# Editing a nanobody against the exodeoxyribonuclease 7 small subunit

The target is the exodeoxyribonuclease 7 small subunit from Alphaproteobacteria.

Target sequence: MTTTLSFEDAMKRLEEIVQFLERGNIPLEEAVQAYEEGMILKQFCLEKLEHAQLRIEKVAGVPKKEPESVE

Starting nanobody, numbered sequentially along the chain: QVQLQESGGGLVQAGGSLTLSCAVSGLTFSTYSMGWFRQAPGKEREFVAAIRIRDGETYYTDSVKGRFTISRDNAKNTVFLQMNSLKPEDTAVYYCAASRVPTLELLGYEGAIKYWGQGTQVTVSS

Folding the sequences together gives this model.
Amino acid sequence: MTTTLSFEDAMKRLEEIVQFLERGNIPLEEAVQAYEEGMILKQFCLEKLEHAQLRIEKVAGVPKKEPESVE
Amino acid sequence: QVQLQESGGGLVQAGGSLTLSCAVSGLTFSTYSMGWFRQAPGKEREFVAAIRIRDGETYYTDSVKGRFTISRDNAKNTVFLQMNSLKPEDTAVYYCAASRVPTLELLGYEGAIKYWGQGTQVTVSS
């Protein structure tokens, strides 16, 4: 992880994108670009959460589970 | 079909300079952010620098600030990385990267990169 963007900053940026897209009357290219950034921010945040969840499970001694299992 | 073609790599002595080029085709250049990444042997690929093509804003990783300069030539759909005061630690394969994301700070996340070049080797001898 070489980015300087924190999870919290990424969430803030994502919220700003959602508000921008909800305005309506936005030029199509700007809306598409904002949507694309939003999808990337979502994936970034999900990966951060997954990494954090794995660390928590390791500390708590949770047994290894199949993919898609509930923790 | 999108193509990113790096050139300008090679062997250079410490303290020297080298300029990398990335010729871009198959995309609407002005709507992209472009960047450079590098991967040294045995290490993860890391972000070096980025430029937003629309307005020319730049962003650099701390270890290259003041030594490297990213620039663009919109007429040629080309991005450059001017590397000065090179150190052995700069030895790596350098990759050109393209992203639709305008927030340059996010380009350090490889998931934000849509297209990659093949890479060009830079070797800095002591």

All structures and binding effects described here are computed, not measured.

## Trial 1

Three binder edits come together: proline in place of Tyr59, glycine in place of Glu105 and asparagine in place of Tyr109. In the CDR2 loop, Tyr59 packs against and hydrogen-bonds to target Thr4. In CDR3, Glu105 grazes target Thr3, Thr4 and Leu5, while Tyr109 rests on target Ile40, Phe44 and Glu47, hydrogen-bonding to the last. These edits would impair recognition: true?

Result: True, predicted recognition is far worse. No reliable binding arrangement emerges. Losing the tyrosine contacts may be responsible, but the edits cannot be separated here.

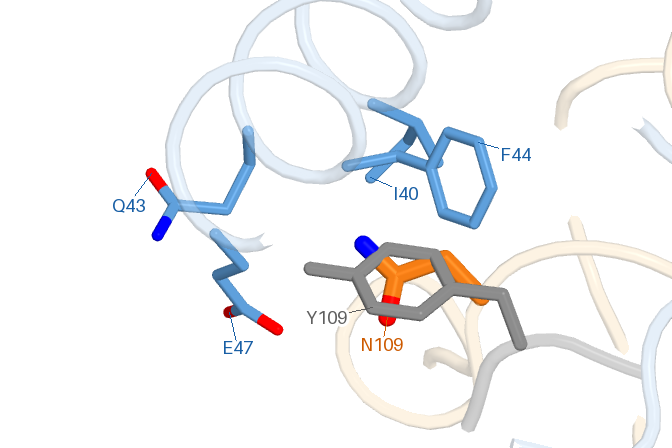
Asparagine in place of Tyr109, laid onto the earlier pose near target Ile40, Phe44 and Glu47, with the old side chain gray, the new orange and target residues blue. In every panel, a dashed line is a polar contact in that particular model; a bond that most other predictions lack is treated as absent in the text.

## Trial 2

Binder Ile53, in CDR2, makes no lasting target contact. What happens to affinity with tryptophan in place of Ile53?

Result: Predicted affinity falls. The tryptophan only brushes target Gln33, and binder Pro102 loses its packing there. The bulky ring may disturb the neighbouring loop.

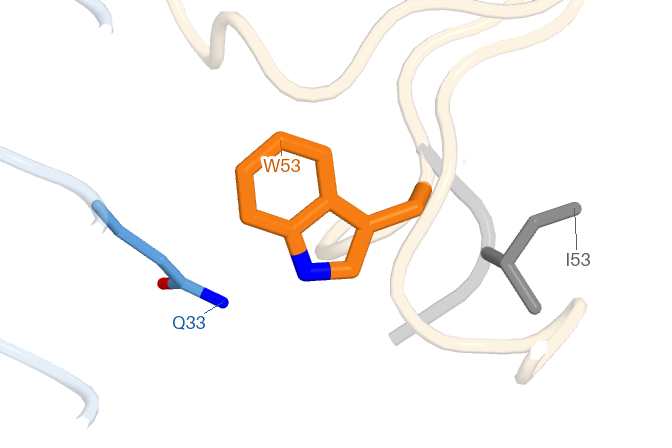
Tryptophan in place of Ile53, with target Gln33.

## Trial 3

Binder Leu106, in CDR3, sits against the target's hydrophobic Leu5, Ile40 and Leu41. Which direction does binding move with tyrosine in place of Leu106?

Result: Downward, in the prediction. The modelled complex is too uncertain to show contacts, but a larger, polar-tipped ring probably suits this patch poorly.

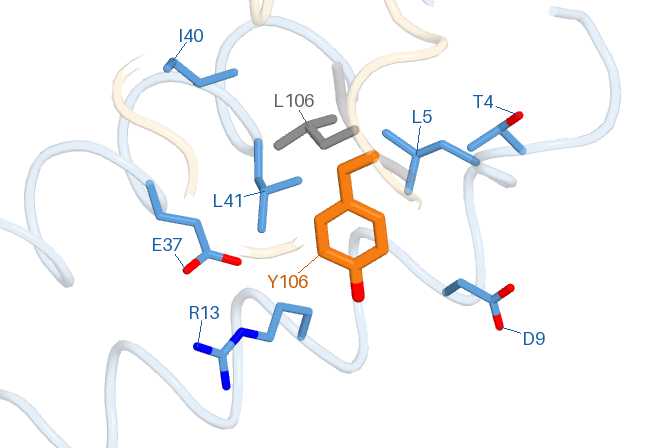
Tyrosine in place of Leu106, with target Leu5, Ile40 and Leu41.

## Trial 4

Binder Glu105 lightly touches target Thr3, Thr4 and Leu5. Would phenylalanine in place of Glu105 mature affinity?

Result: No, it sharply erodes predicted affinity. The binder cannot be placed reliably, and the glutamate's faint contacts do not explain so large a loss.

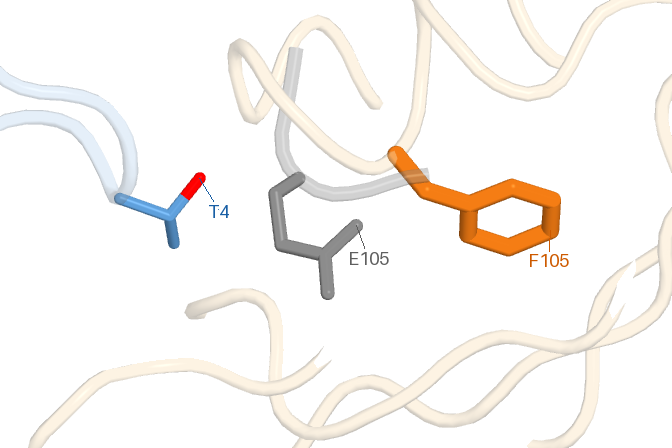
Phenylalanine in place of Glu105, with target Thr4.

## Trial 5

Binder Gly108, in CDR3, forms a backbone hydrogen bond with target Thr2. In your view, does histidine in place of Gly108 make the binder stick better?

Result: No, predicted binding stays roughly where it was. Packing against target Thr4 replaces the hydrogen bond, perhaps an even trade. The starting design remains the running best.

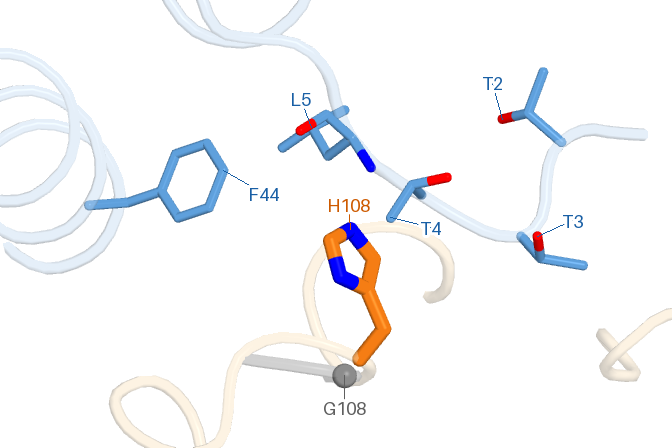
Histidine in place of Gly108, with target Thr2, Thr3 and Thr4.

## Trial 6

Binder Pro102, in CDR3, lies against target Gln33 and Glu37. Asparagine in place of Pro102 would impair recognition: true?

Result: Not true; predicted recognition improves, and the edit enters the running best. Binder Asn102 and Thr103 gain backbone hydrogen bonds to target Glu37. Binder Arg100 now packs against target Gln33, and binder Glu105 against target Leu5. Proline lacks a backbone NH, so replacing it plausibly supplies a donor for the glutamate.

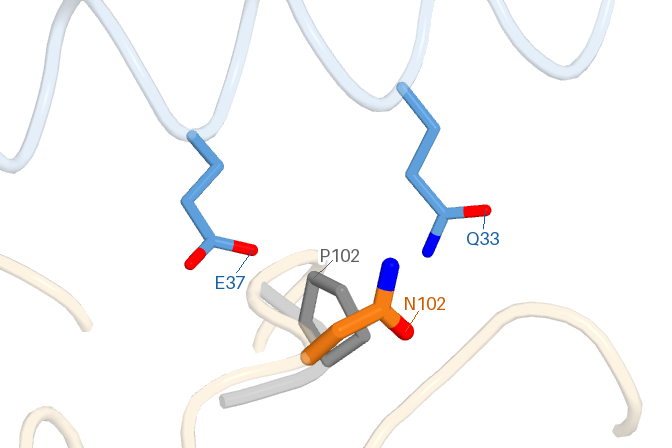
Asparagine in place of Pro102, with target Gln33 and Glu37.

## Trial 7

Binder Gly108 now only skims target Thr2. What happens to affinity with leucine in place of Gly108?

Result: Computed affinity falls. The leucine scarcely reaches target Thr3, so it may cost glycine's flexibility without earning useful packing in this loop.

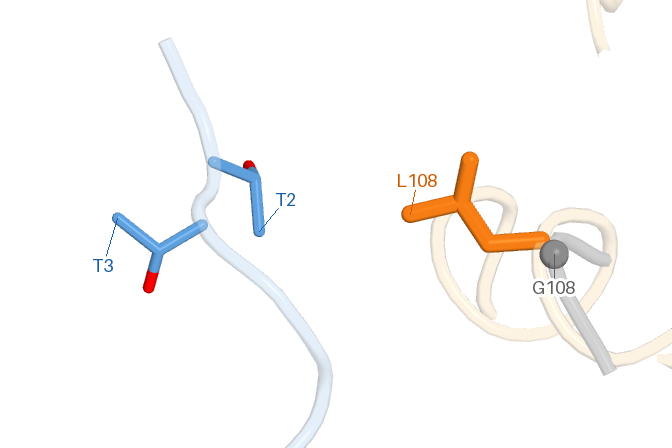
Leucine in place of Gly108, with target Thr2 and Thr3.

## Trial 8

In the running best, binder Leu106 nestles among target Leu5, Ile40, Leu41 and Phe44. Which way does binding move with glutamine in place of Leu106?

Result: Steeply downward, as modelled, leaving no trustworthy pose. A polar amide would probably give up water here without finding hydrogen-bond partners.

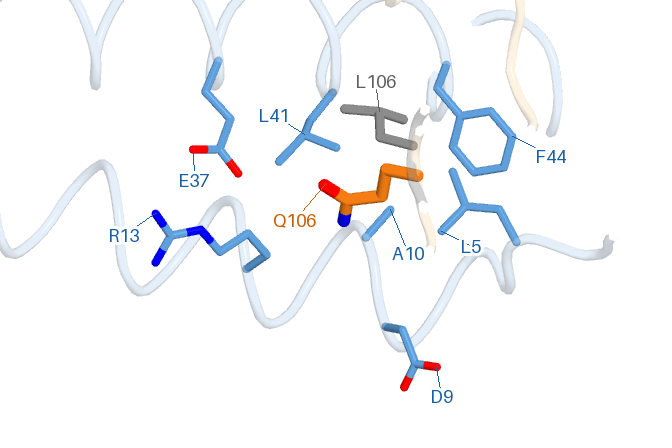
Glutamine in place of Leu106, with target Leu5, Leu41 and Phe44.

## Trial 9

Binder Tyr109 still covers target Ile40, Phe44 and Glu47 and hydrogen-bonds to that glutamate. Would leucine in place of Tyr109 count as affinity maturation?

Result: No, predicted affinity drops greatly, and the binder's placement becomes uncertain. Hydrophobicity alone seems insufficient without the ring, its hydroxyl or both.

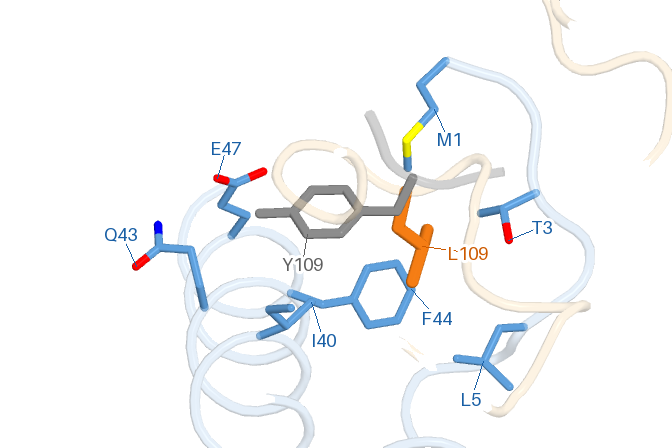
Leucine in place of Tyr109, laid onto the earlier pose near target Ile40, Phe44 and Glu47.

## Trial 10

Take binder Tyr109 again, with the same contacts. Do you expect glycine in place of Tyr109 to make the binder stick better?

Result: No, predicted binding is far worse, with no dependable pose. Removing the side chain presumably forfeits both the packing and the hydrogen bond.

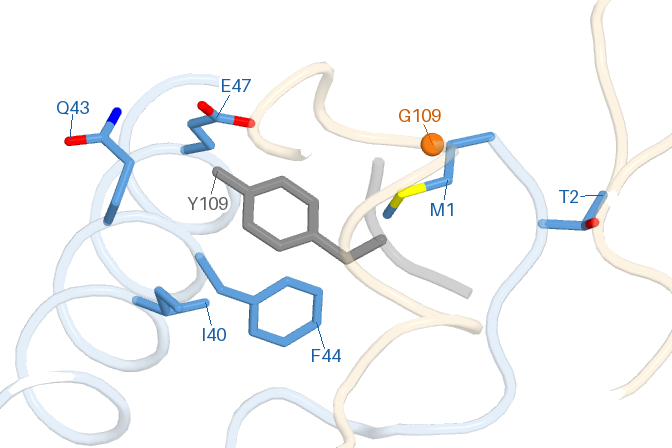
Glycine in place of Tyr109, laid onto the earlier pose near target Ile40, Phe44 and Glu47.

## Trial 11

Binder Leu106 contacts target Leu5, Ile40, Leu41 and Phe44. Phenylalanine in place of Leu106 would impair recognition: true?

Result: True, modelled recognition is impaired. The ring keeps target Leu5 and Leu41 but exchanges Ile40 and Phe44 for Asp9, Ala10 and Arg13. Binder Asn102 gains a hydrogen bond to target Gln33, while binder Glu105 loses its packing against target Leu5. As with tyrosine, a ring seems to fit less well than leucine.

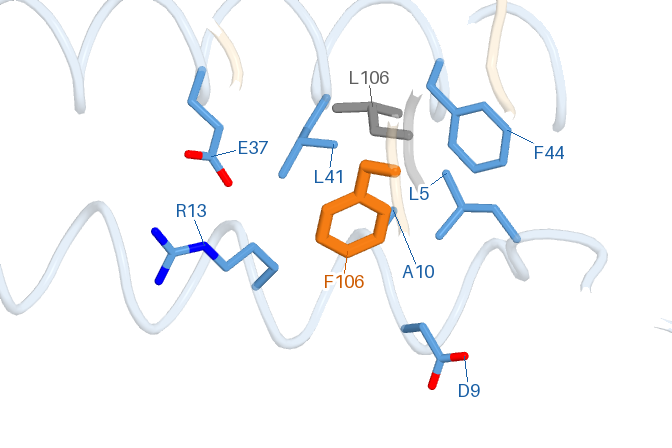
Phenylalanine in place of Leu106, with target Leu5, Asp9, Ala10, Arg13 and Leu41.

## Trial 12

Consider proline in place of Val101, histidine in place of Leu106 and leucine in place of Tyr109, all in the binder's CDR3. Val101 touches target Glu37 and Ile40, and the other two cover the patch around target Ile40 and Phe44. What happens to affinity?

Result: Predicted affinity falls steeply, and no credible complex forms. Leucine at 109 is very damaging alone and could suffice; the other edits' shares are unknown.

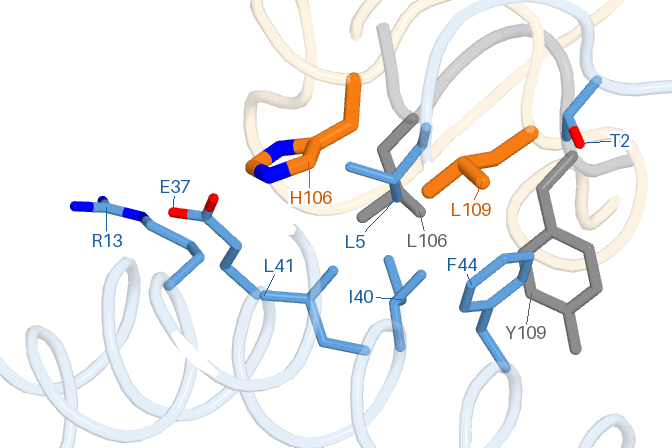
Histidine in place of Leu106 and leucine in place of Tyr109, with target Leu5, Ile40, Leu41 and Phe44.

## Trial 13

Now the binder takes serine in place of Arg54, lysine in place of Asn102 and tryptophan in place of Thr103. Arg54, in CDR2, has no persistent target contact. In CDR3, Asn102 and Thr103 make backbone hydrogen bonds to target Glu37, and Thr103 has further hydrogen bonds to target Arg13 and Glu37. Which direction does binding move?

Result: Upward, by prediction, and all three edits enter the running best. Trp103 gives up those hydrogen bonds but spreads across target Leu5, Asp9, Ala10, Arg13 and Leu41. Lys102 keeps its backbone bond and leans on target Gln33, while Ser54 makes no stable contact. Packing is lost between binder Glu105 and target Leu5, and between binder Leu106 and target Phe44. The broad indole ring may contribute, but no edit is isolated.

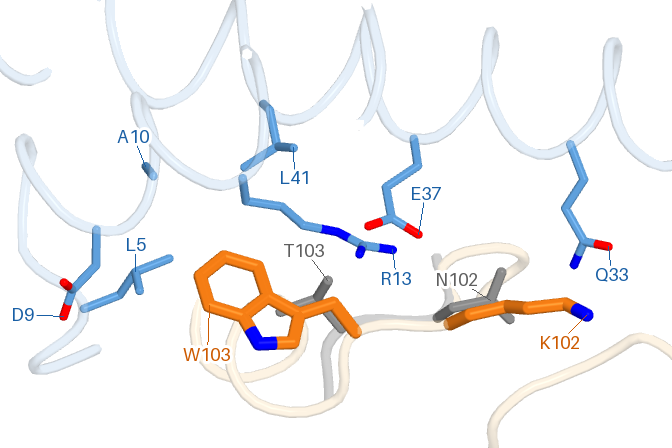
Tryptophan in place of Thr103 and lysine in place of Asn102, with target Leu5, Arg13, Gln33, Glu37 and Leu41.

## Trial 14

Binder Gly108 now grazes target Thr2 and Thr3. Would leucine in place of Gly108 mature affinity in this design?

Result: Yes, predicted affinity improves, and the edit joins the running best. Leu108 packs along target Thr3, Thr4 and Leu5. Binder Leu106 gains contact with target Glu37, although binder Tyr109 leaves target Met1 and binder Glu105 nears the like-charged target Asp9. The same edit hurts in trial 7, so the intervening edits may position the loop to let leucine reach the surface.

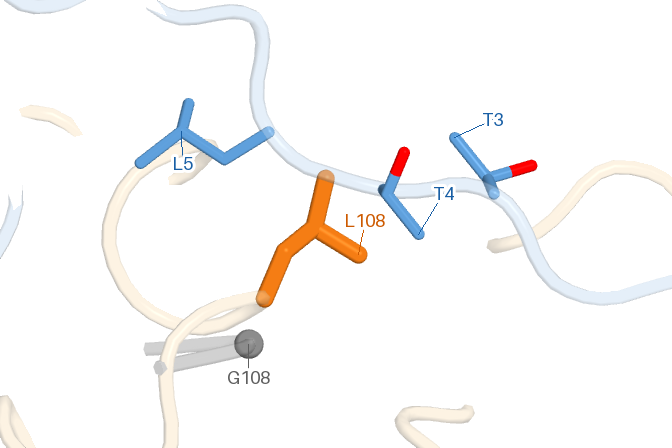
Leucine in place of Gly108, with target Thr3, Thr4 and Leu5.

## Trial 15

Binder Lys114, in CDR3, has no regular target partner. Would you say aspartate in place of Lys114 makes the binder stick better?

Result: No, computed binding stays about level, and the edit is not kept. Aspartate finds no partner either. Target Gln33 loses its backbone hydrogen bond with binder Thr31 and its packing with binder Arg100, apparently at little cost.

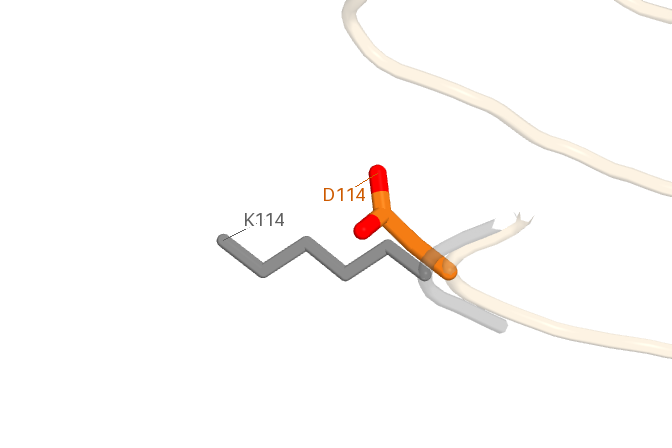
Aspartate in place of Lys114, with no target residue close enough to draw.

## Trial 16

Binder Glu57, in CDR2, makes no sustained target contact. Aspartate in place of Glu57 would impair recognition: true?

Result: Not true; predicted recognition stays about steady, and the running best is unchanged. Aspartate keeps the charge and likewise lacks a contact, which probably explains the indifference.

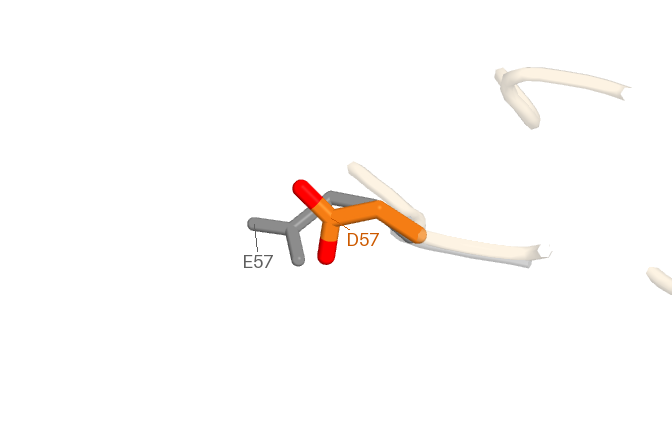
Aspartate in place of Glu57, with no target residue near enough to show.

## The final design and what this target wants

The overall best comes from trial 14 and differs from the start by Ser54, Lys102, Trp103 and Leu108. Its predicted binding is far better than the start's, with a confidently modelled interface.

Final sequence: QVQLQESGGGLVQAGGSLTLSCAVSGLTFSTYSMGWFRQAPGKEREFVAAIRISDGETYYTDSVKGRFTISRDNAKNTVFLQMNSLKPEDTAVYYCAASRVKWLELLLYEGAIKYWGQGTQVTVSS

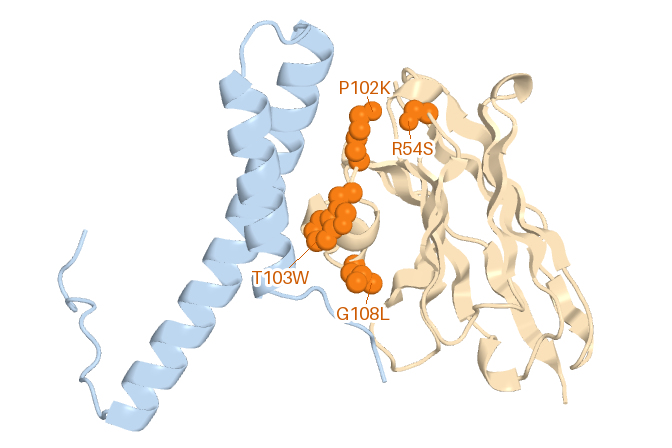
The final complex, with the target pale blue, the binder pale orange and side chains that differ from the start as orange spheres.

The predictions favor an interface carried by CDR3. On its polar side, binder Arg100 forms a salt bridge with target Glu36, Val101 rests on target Glu37, and a non-proline residue at 102 offers that glutamate a backbone hydrogen bond.

On the hydrophobic side, they favor leucine at binder position 106, against target Ile40 and Leu41, and tyrosine at 109, against target Ile40, Phe44 and Glu47. Binder Trp103 adds broad packing, though it is tested only alongside Ser54 and Lys102. Leucine at 108 helps only in the design carrying those three.

The predictions disfavor aromatic or polar replacements for binder Leu106, smaller residues at 109, and bulky rings at 53 or 105, even though those two positions start with little or no target contact.